Q: The target is a Zn-ribbon domain-containing OB-fold protein from Pseudomonadota: MTTPTDSTPSAAAAPKPTRIAPIVTPDAKDFWEAADREEFIGEKCSDCGRFRFPPRPMCPYCHSLKREYVKLSGYGTVHSWCMPRHPPPFGFREPPIVAVIQLQEGTRFVSNVVGVKLEDMKQDMAVEVIFEPTMGNHKVPVFKPRGQ

The starting design is a 94-residue minibinder: MREKLVDFLVKFTDTSRRNAQRFFDAVVDIYGSPRGFFKYILMQNGGGFFQQSPEAFVEDLTEDDVRAVFRAAGNEDPEDLEALLSIARELQNQ

In silico complex, binder last:
């Protein structure tokens, strides 16, 4: 294991991110490339019109191998959540809120909710996507409360 | 198996049992199996809980995978490690 040499020009800027970078699989390559551009995309089946999350070669509903990537609104609501504490996940300064997000487009996405305390989480609260940096060269889509 | 995994979720996260059931069912639906749920939960201890494709979640977990995630999380409690290994063994027998 090698430690990267830090050549960052300023130590007075925002704290270095501690979130671990994603492992980019071949099926998720387009998703993560879009996330690095701060675009939230979905893999939509060309035959049945349903979204595949996570990305996969075959539609789990109609078995089509046809797909297209579409830009998603980034809007959704919280379906359910938990906060891992035992043990707390590595790479987080405080335990994260892990949530199932019901996307406006009709599918679900597992992510974090940030900018809210656990006691203030509510079923069906409105959220919107933002992109957080990681220790690597990737950004991850996470969600924050919308319109409070 | 569902009840064991929900009990595990309640034990290792801050959530109500109602939220744990809803969360478990939704994650199984998204990732296609209880194995996907268990591997998803394991991966969050390494910080990668939404980075895996469904194919990674359908592969059998090994005890080495469980130990690697446990070590990456910095947990040293041997009872917690044994609980995770027990769940992984049960999943392999399905």
């Amino acid at each position: 294991m090698t430690t990267p040499t830090d050549s960052t020009p300023s130590a007075a800027a925002a704290p270095k991110p501690t979130r671990i970078a994603p492992i980019v699989t071949p099926d998720a390559k387009d998703f993560w490339e879009a996330a690095d551009r701060e675009e939230f995309i979905g893999e939509k089946c060309s035959d049945c019109g349903r979204f595949r999350f996570p990305p996969r070669p075959m539609c789990p509903y109609c078995h089509s191998l046809k797909r297209e990537y579409v830009k998603l609104s980034g809007y959704g609501t919280v379906h359910s959540w938990c906060m891992p504490r035992h043990p707390p996940p590595f790479g987080f300064r405080e335990p994260p809120i892990v949530a199932v997000i019901q996307l406006q487009e009709g599918t679900r996405f597992v992510s974090n909710v940030v900018g809210v305390k656990l006691e203030d989480m509510k079923q069906d609260m409105a959220v919107e996507v933002i992109f957080e940096p990681t220790m690597g060269n990737h950004k991850v889509p996470v969600f924050k409360p919308r319109g409070q | 198996m569902r009840e064991k995994l929900v009990d595990f979720l309640v034990k290792f996260t801050d959530t109500s049992r109602r939220n744990a059931q809803r969360f478990f069912d939704a994650v199984v639906d998204i990732y296609g199996s209880p194995r996907g749920f268990f591997k998803y939960i394991l991966m969050q201890n390494g910080g990668g809980f939404f980075q895996q494709s469904p194919e990674a979640f359908v592969e059998d977990l090994t005890e080495d995978d469980v130990r690697a995630v446990f070590r990456a999380a910095g947990n040293e409690d041997p009872e917690d490690l044994e609980a995770l290994l027990s769940i992984a063994r049960e999943l392999q027998n399905q």

How does it sit?

A: All structures and outcomes here are computed, not measured. Binder helix 2 lays F23 across target strand residues S80 to C82 and V98 to V100. In the preceding loop, binder D14 pairs backbones with target M83 and forms a salt bridge with target R85.

Q: Claim: the F49N, F50Y mutant binds better than the start. Agree or disagree?

A: Disagree; it's predicted to be about equal. Binder N49 reaches target P22, and Y50 adds a hydrogen bond to target N112, without evident benefit. The start remains the current lead.

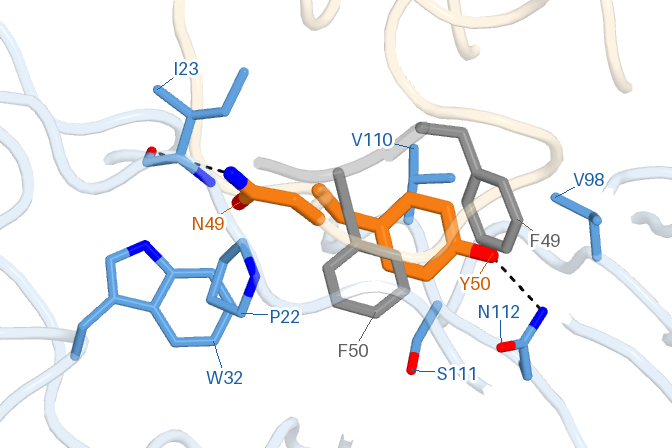
F49N and F50Y near target P22, V110 and N112, with old side chains gray, new ones orange and target residues blue. Here and below, any dashes link polar atoms that lie close in one sampled model; the text counts only contacts that most of the models share.

Q: Would you expect F49Q to help engagement?

A: No, modelled engagement seems unaffected. Binder F49 has no stable partner, and the polar glutamine only grazes target I20, P22 and I23.

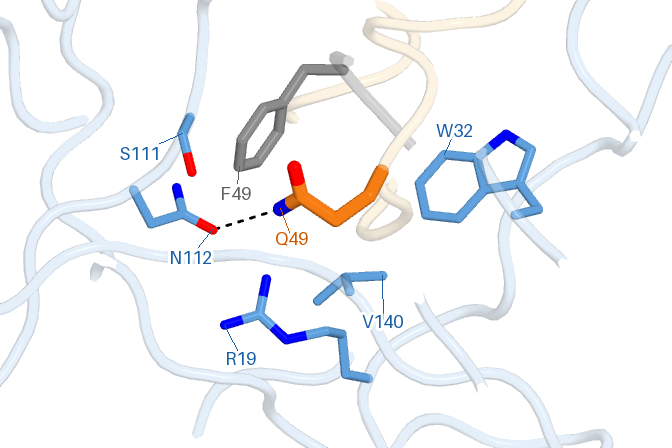
F49Q near target R19, W32 and V140, with the old binder overlaid on the new pose.

Q: What happens to affinity with F23Y, I30D and Q52V?

A: Predicted affinity falls. Binder Y23 keeps phenylalanine's partners, and position 52 stays marginal. Binder D30 gains a salt bridge to target R108 but loses target F53 and R56. Giving up nonpolar contact may be the cost, though no replacement is isolated.

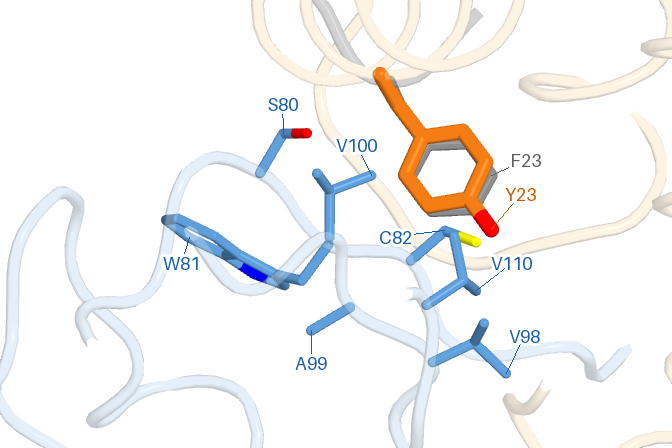
F23Y beside target W81, C82 and V100.

Q: Are N19F, I30L and Q52F likely to make the binder stickier?

A: No, it's predicted to be less sticky. Binder positions 19 and 30 keep their partners, and F52 reaches target A28 and W32. However, binder T15 loses its hydrogen bond to the target W81 backbone, which may contribute.

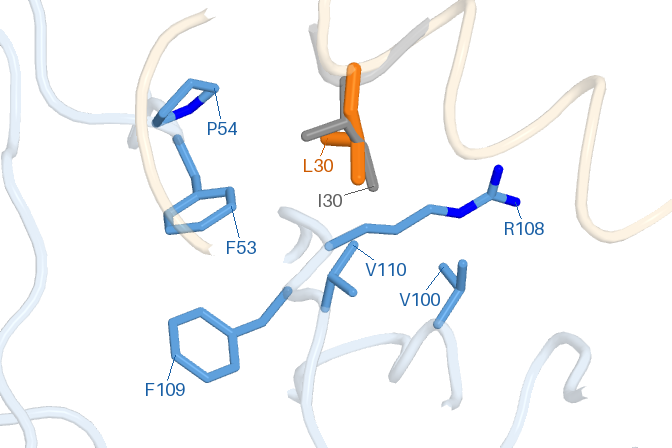
I30L beside target F53 and R108.

Q: For R22K with F50P, which way does binding move?

A: Neither way, by prediction. Binder K22, still positive, keeps the hydrogen bond to target H79's backbone and adds one to target Q123, while P50 loses phenylalanine's contact with target V110.

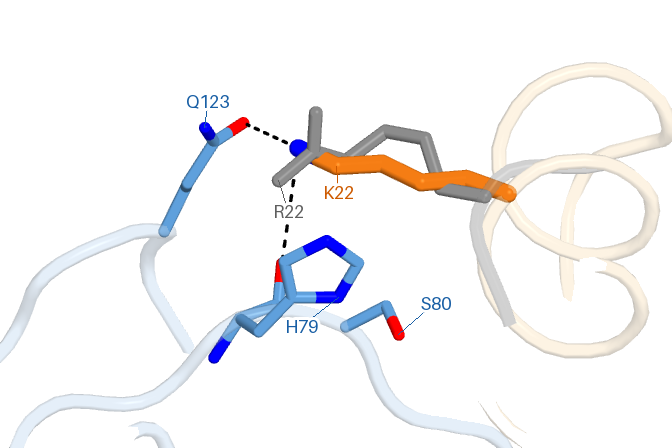
R22K beside target H79, S80 and Q123.

Q: Does D80E reduce binding?

A: No, it greatly increases predicted binding, and this mutant becomes the current lead. Neither acid at this helix 5 position contacts the target steadily. Binder V10, K11 and T13 gain backbone hydrogen bonds to target R85, suggesting an indirect effect, but the contacts don't show how the longer side chain causes it.

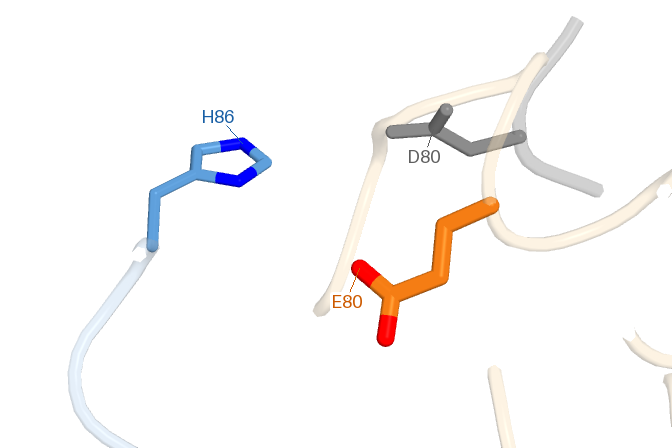
D80E with target H86.

Q: Claim: adding F12S, F50Y and E55Y beats the current lead. Agree or disagree?

A: Disagree; computed binding is far worse. Both tyrosines create contacts, Y50 hydrogen-bonding to target R19 and N112, and Y55 meeting target A28, P54 and P55. Yet binder V10, K11 and T13 lose their bonds to target R85, perhaps because neighboring position 12 loses its ring.

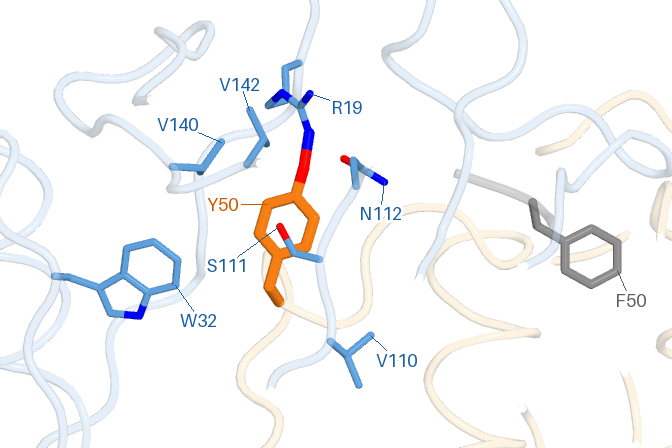
F50Y near target R19 and N112, with the old binder overlaid on the new pose.

Q: Would you expect N45M with F50P to help?

A: Yes, the pair is predicted to help, and it joins the current lead. Both positions previously lacked steady contacts. Now binder M45, in helix 3, pairs backbones with target F90, and P50 rests against target V110 and S111. Proline may stiffen its loop usefully, but the earlier mutant carrying it shows no gain, so it can't take sole credit.

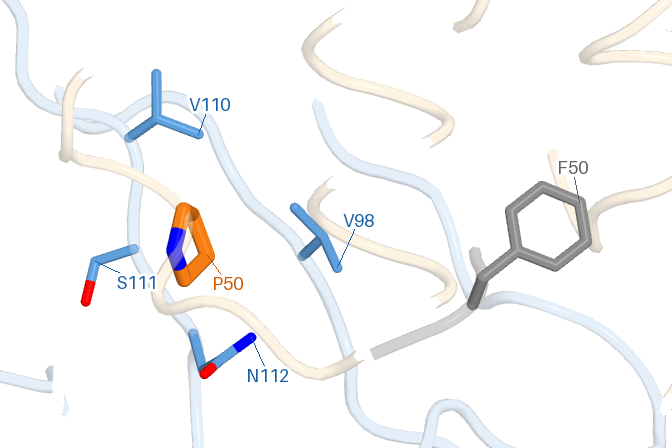
F50P near target V110 and S111, with the old binder overlaid on the new pose.

Q: What happens to affinity with F12G?

A: Predicted affinity falls sharply. Binder F12, in helix 1, only brushes target P84 and R85. Glycine makes a backbone hydrogen bond to R85, but binder K11 and T13 lose theirs. The ring probably supports the binder's own shape in a way that flexible glycine cannot.

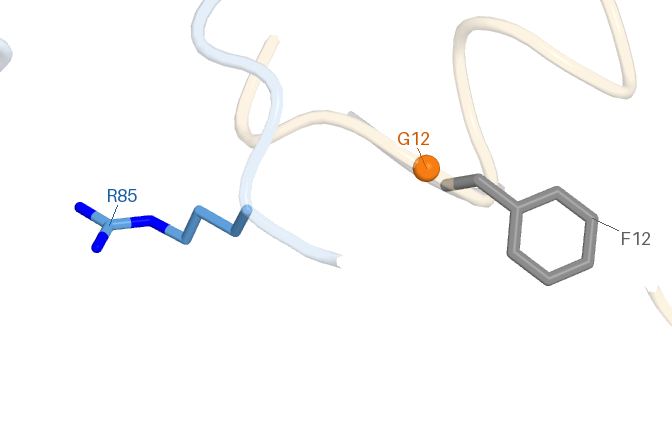
F12G beside target R85.

Q: Is Y40F likely to make the binder stickier?

A: No, predicted binding is unchanged. Either ring in helix 3 lies against target V110, so the hydroxyl seems dispensable.

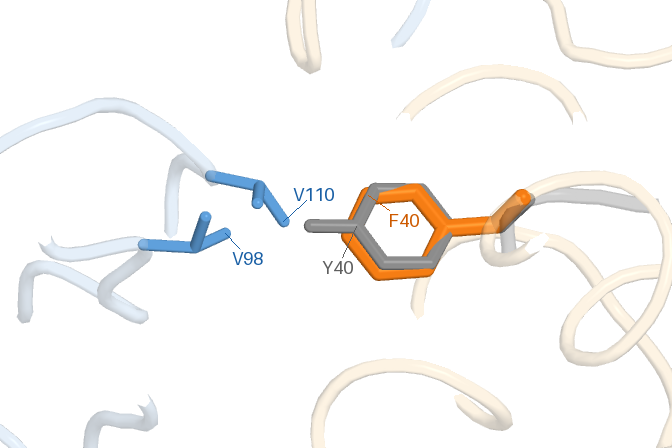
Y40F beside target V98 and V110.

Q: For Y40F, G46L and F49Q together, which way does binding move?

A: Upward: modelled binding improves, and all three enter the current lead. Binder Q49 trades phenylalanine's contacts with target W32 and F109 for hydrogen bonds to target R19 and the I20 backbone. Binder F40 adds target V98, while L46, like glycine, only skims the target. Y40F and F49Q are each neutral alone, the latter in the starting design, so the gain may need L46 or the combination.

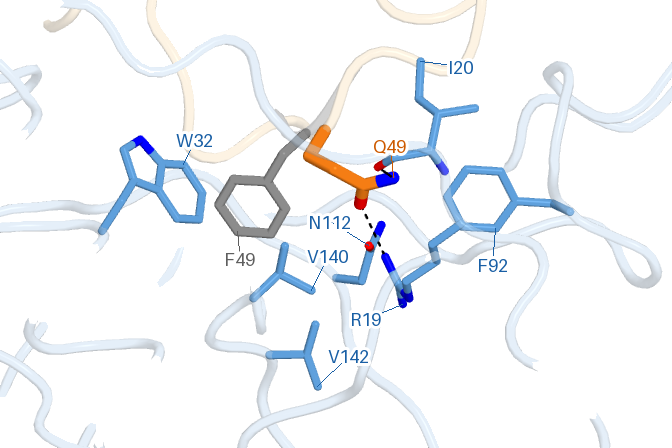
F49Q near target R19, I20 and V140.

Q: Do A26L and A73K reduce binding?

A: Yes, they reduce predicted binding. Binder A26 touches only target V100; leucine also reaches target H79 and R108, while K73 settles against target P87. Binder T15 and R18 lose hydrogen bonds, suggesting that extra bulk displaces helix 2, though either replacement could be responsible.

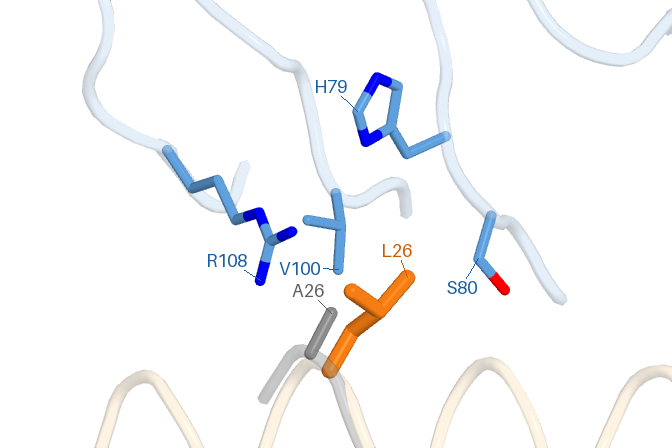
A26L among target H79, V100 and R108.

Q: Claim: the T13F, L46A, Q52E mutant outbinds the current lead. Agree or disagree?

A: Disagree; the prediction is about equal. Binder F13 extends from target P84 to C82 and M83, A46 stays peripheral, and E52 keeps glutamine's contacts. Losses at binder I30 and Y31 may offset any gain.

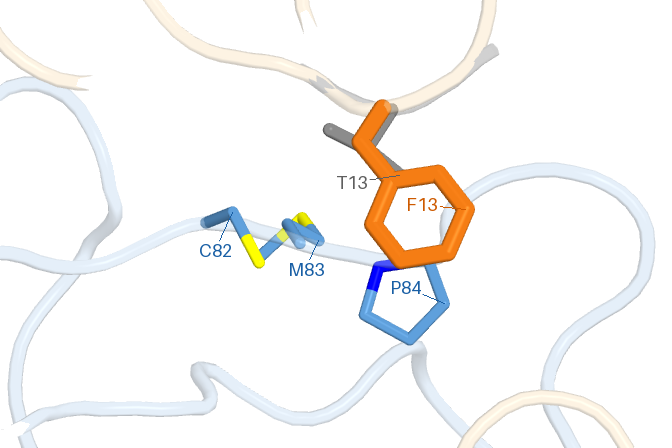
T13F beside target C82, M83 and P84.

Q: Would you expect V27I, A56F and F57V to help?

A: No, computed engagement seems unaffected. The larger binder I27 meets target V100 and V110, and F56 reaches target T25, but the smaller V57 largely lets go of target I20 and I23. These changes may cancel.

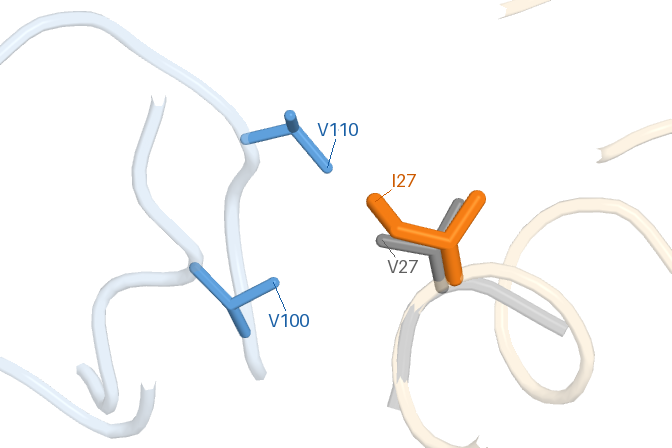
V27I beside target V100 and V110.

Q: What happens to affinity with F23L?

A: Predicted affinity holds steady. Leucine keeps target S80, C82 and V100 while losing W81, V98 and A99, so a smaller hydrophobic side chain apparently suffices.

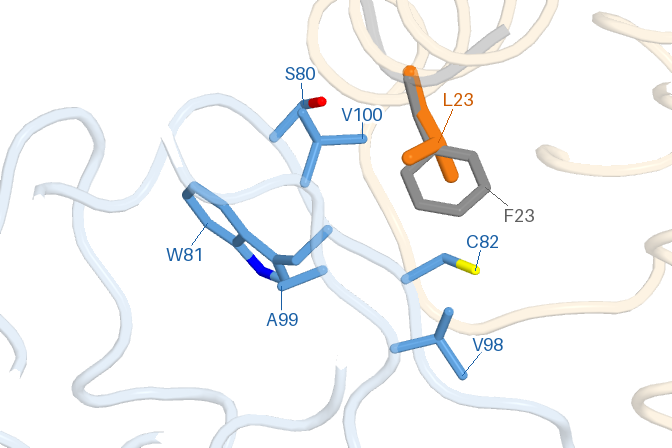
F23L against target S80 to C82 and V98 to V100.

Q: Are L46A and Q49G likely to make the binder stickier?

A: No, modelled binding is about the same. Binder A46 remains marginal, and G49 gives up glutamine's hydrogen bonds, while M45 regains its backbone bond to target F90. Neither L46 nor Q49 looks indispensable.

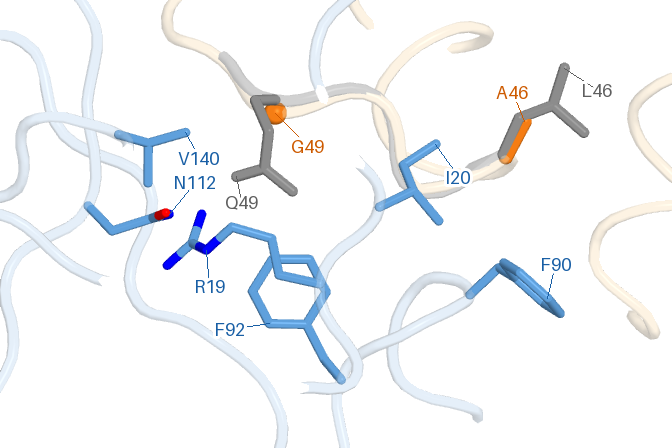
L46A and Q49G near target R19, I20 and F90.

Q: Which design comes out best overall?

A: The one carrying Y40F, N45M, G46L, F49Q, F50P and D80E, predicted to bind far better than the start, with a confidently modelled interface: MREKLVDFLVKFTDTSRRNAQRFFDAVVDIYGSPRGFFKFILMQMLGGQPQQSPEAFVEDLTEDDVRAVFRAAGNEDPEELEALLSIARELQNQ

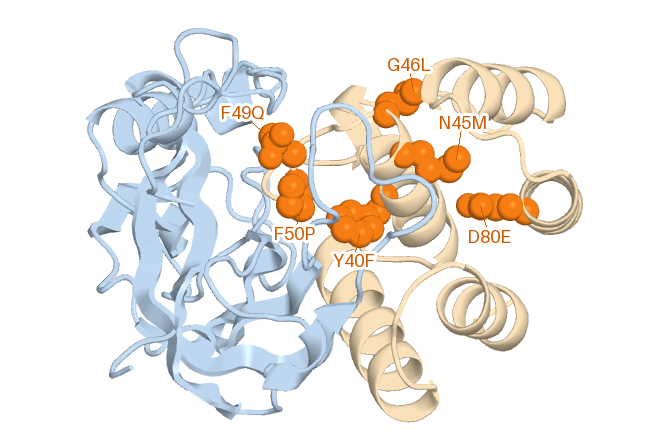
The final complex, with the target pale blue, the binder pale orange and side chains that differ from the start as orange spheres.

Q: What does this target want from a binder?

A: The predictions favor nonpolar cover for target V98, V100 and V110, supplied by binder positions 23, 26, 30, 31, 40 and 50. Phenylalanine or leucine serves at 23, and phenylalanine or tyrosine at 40, alongside small A26, hydrophobic I30 and P50 paired with M45. Around that patch, binder D14 meets target R85, and binder T15, R18, R22 and Q51 supply hydrogen bonds.

They also favor binder F12 and E80, which matter greatly despite little direct contact. Avoid stripping the ring from position 12, and be wary of charge at 30 or bulk at 26, although both appear only in combined replacements. Extra contacts alone do not reliably improve predicted binding.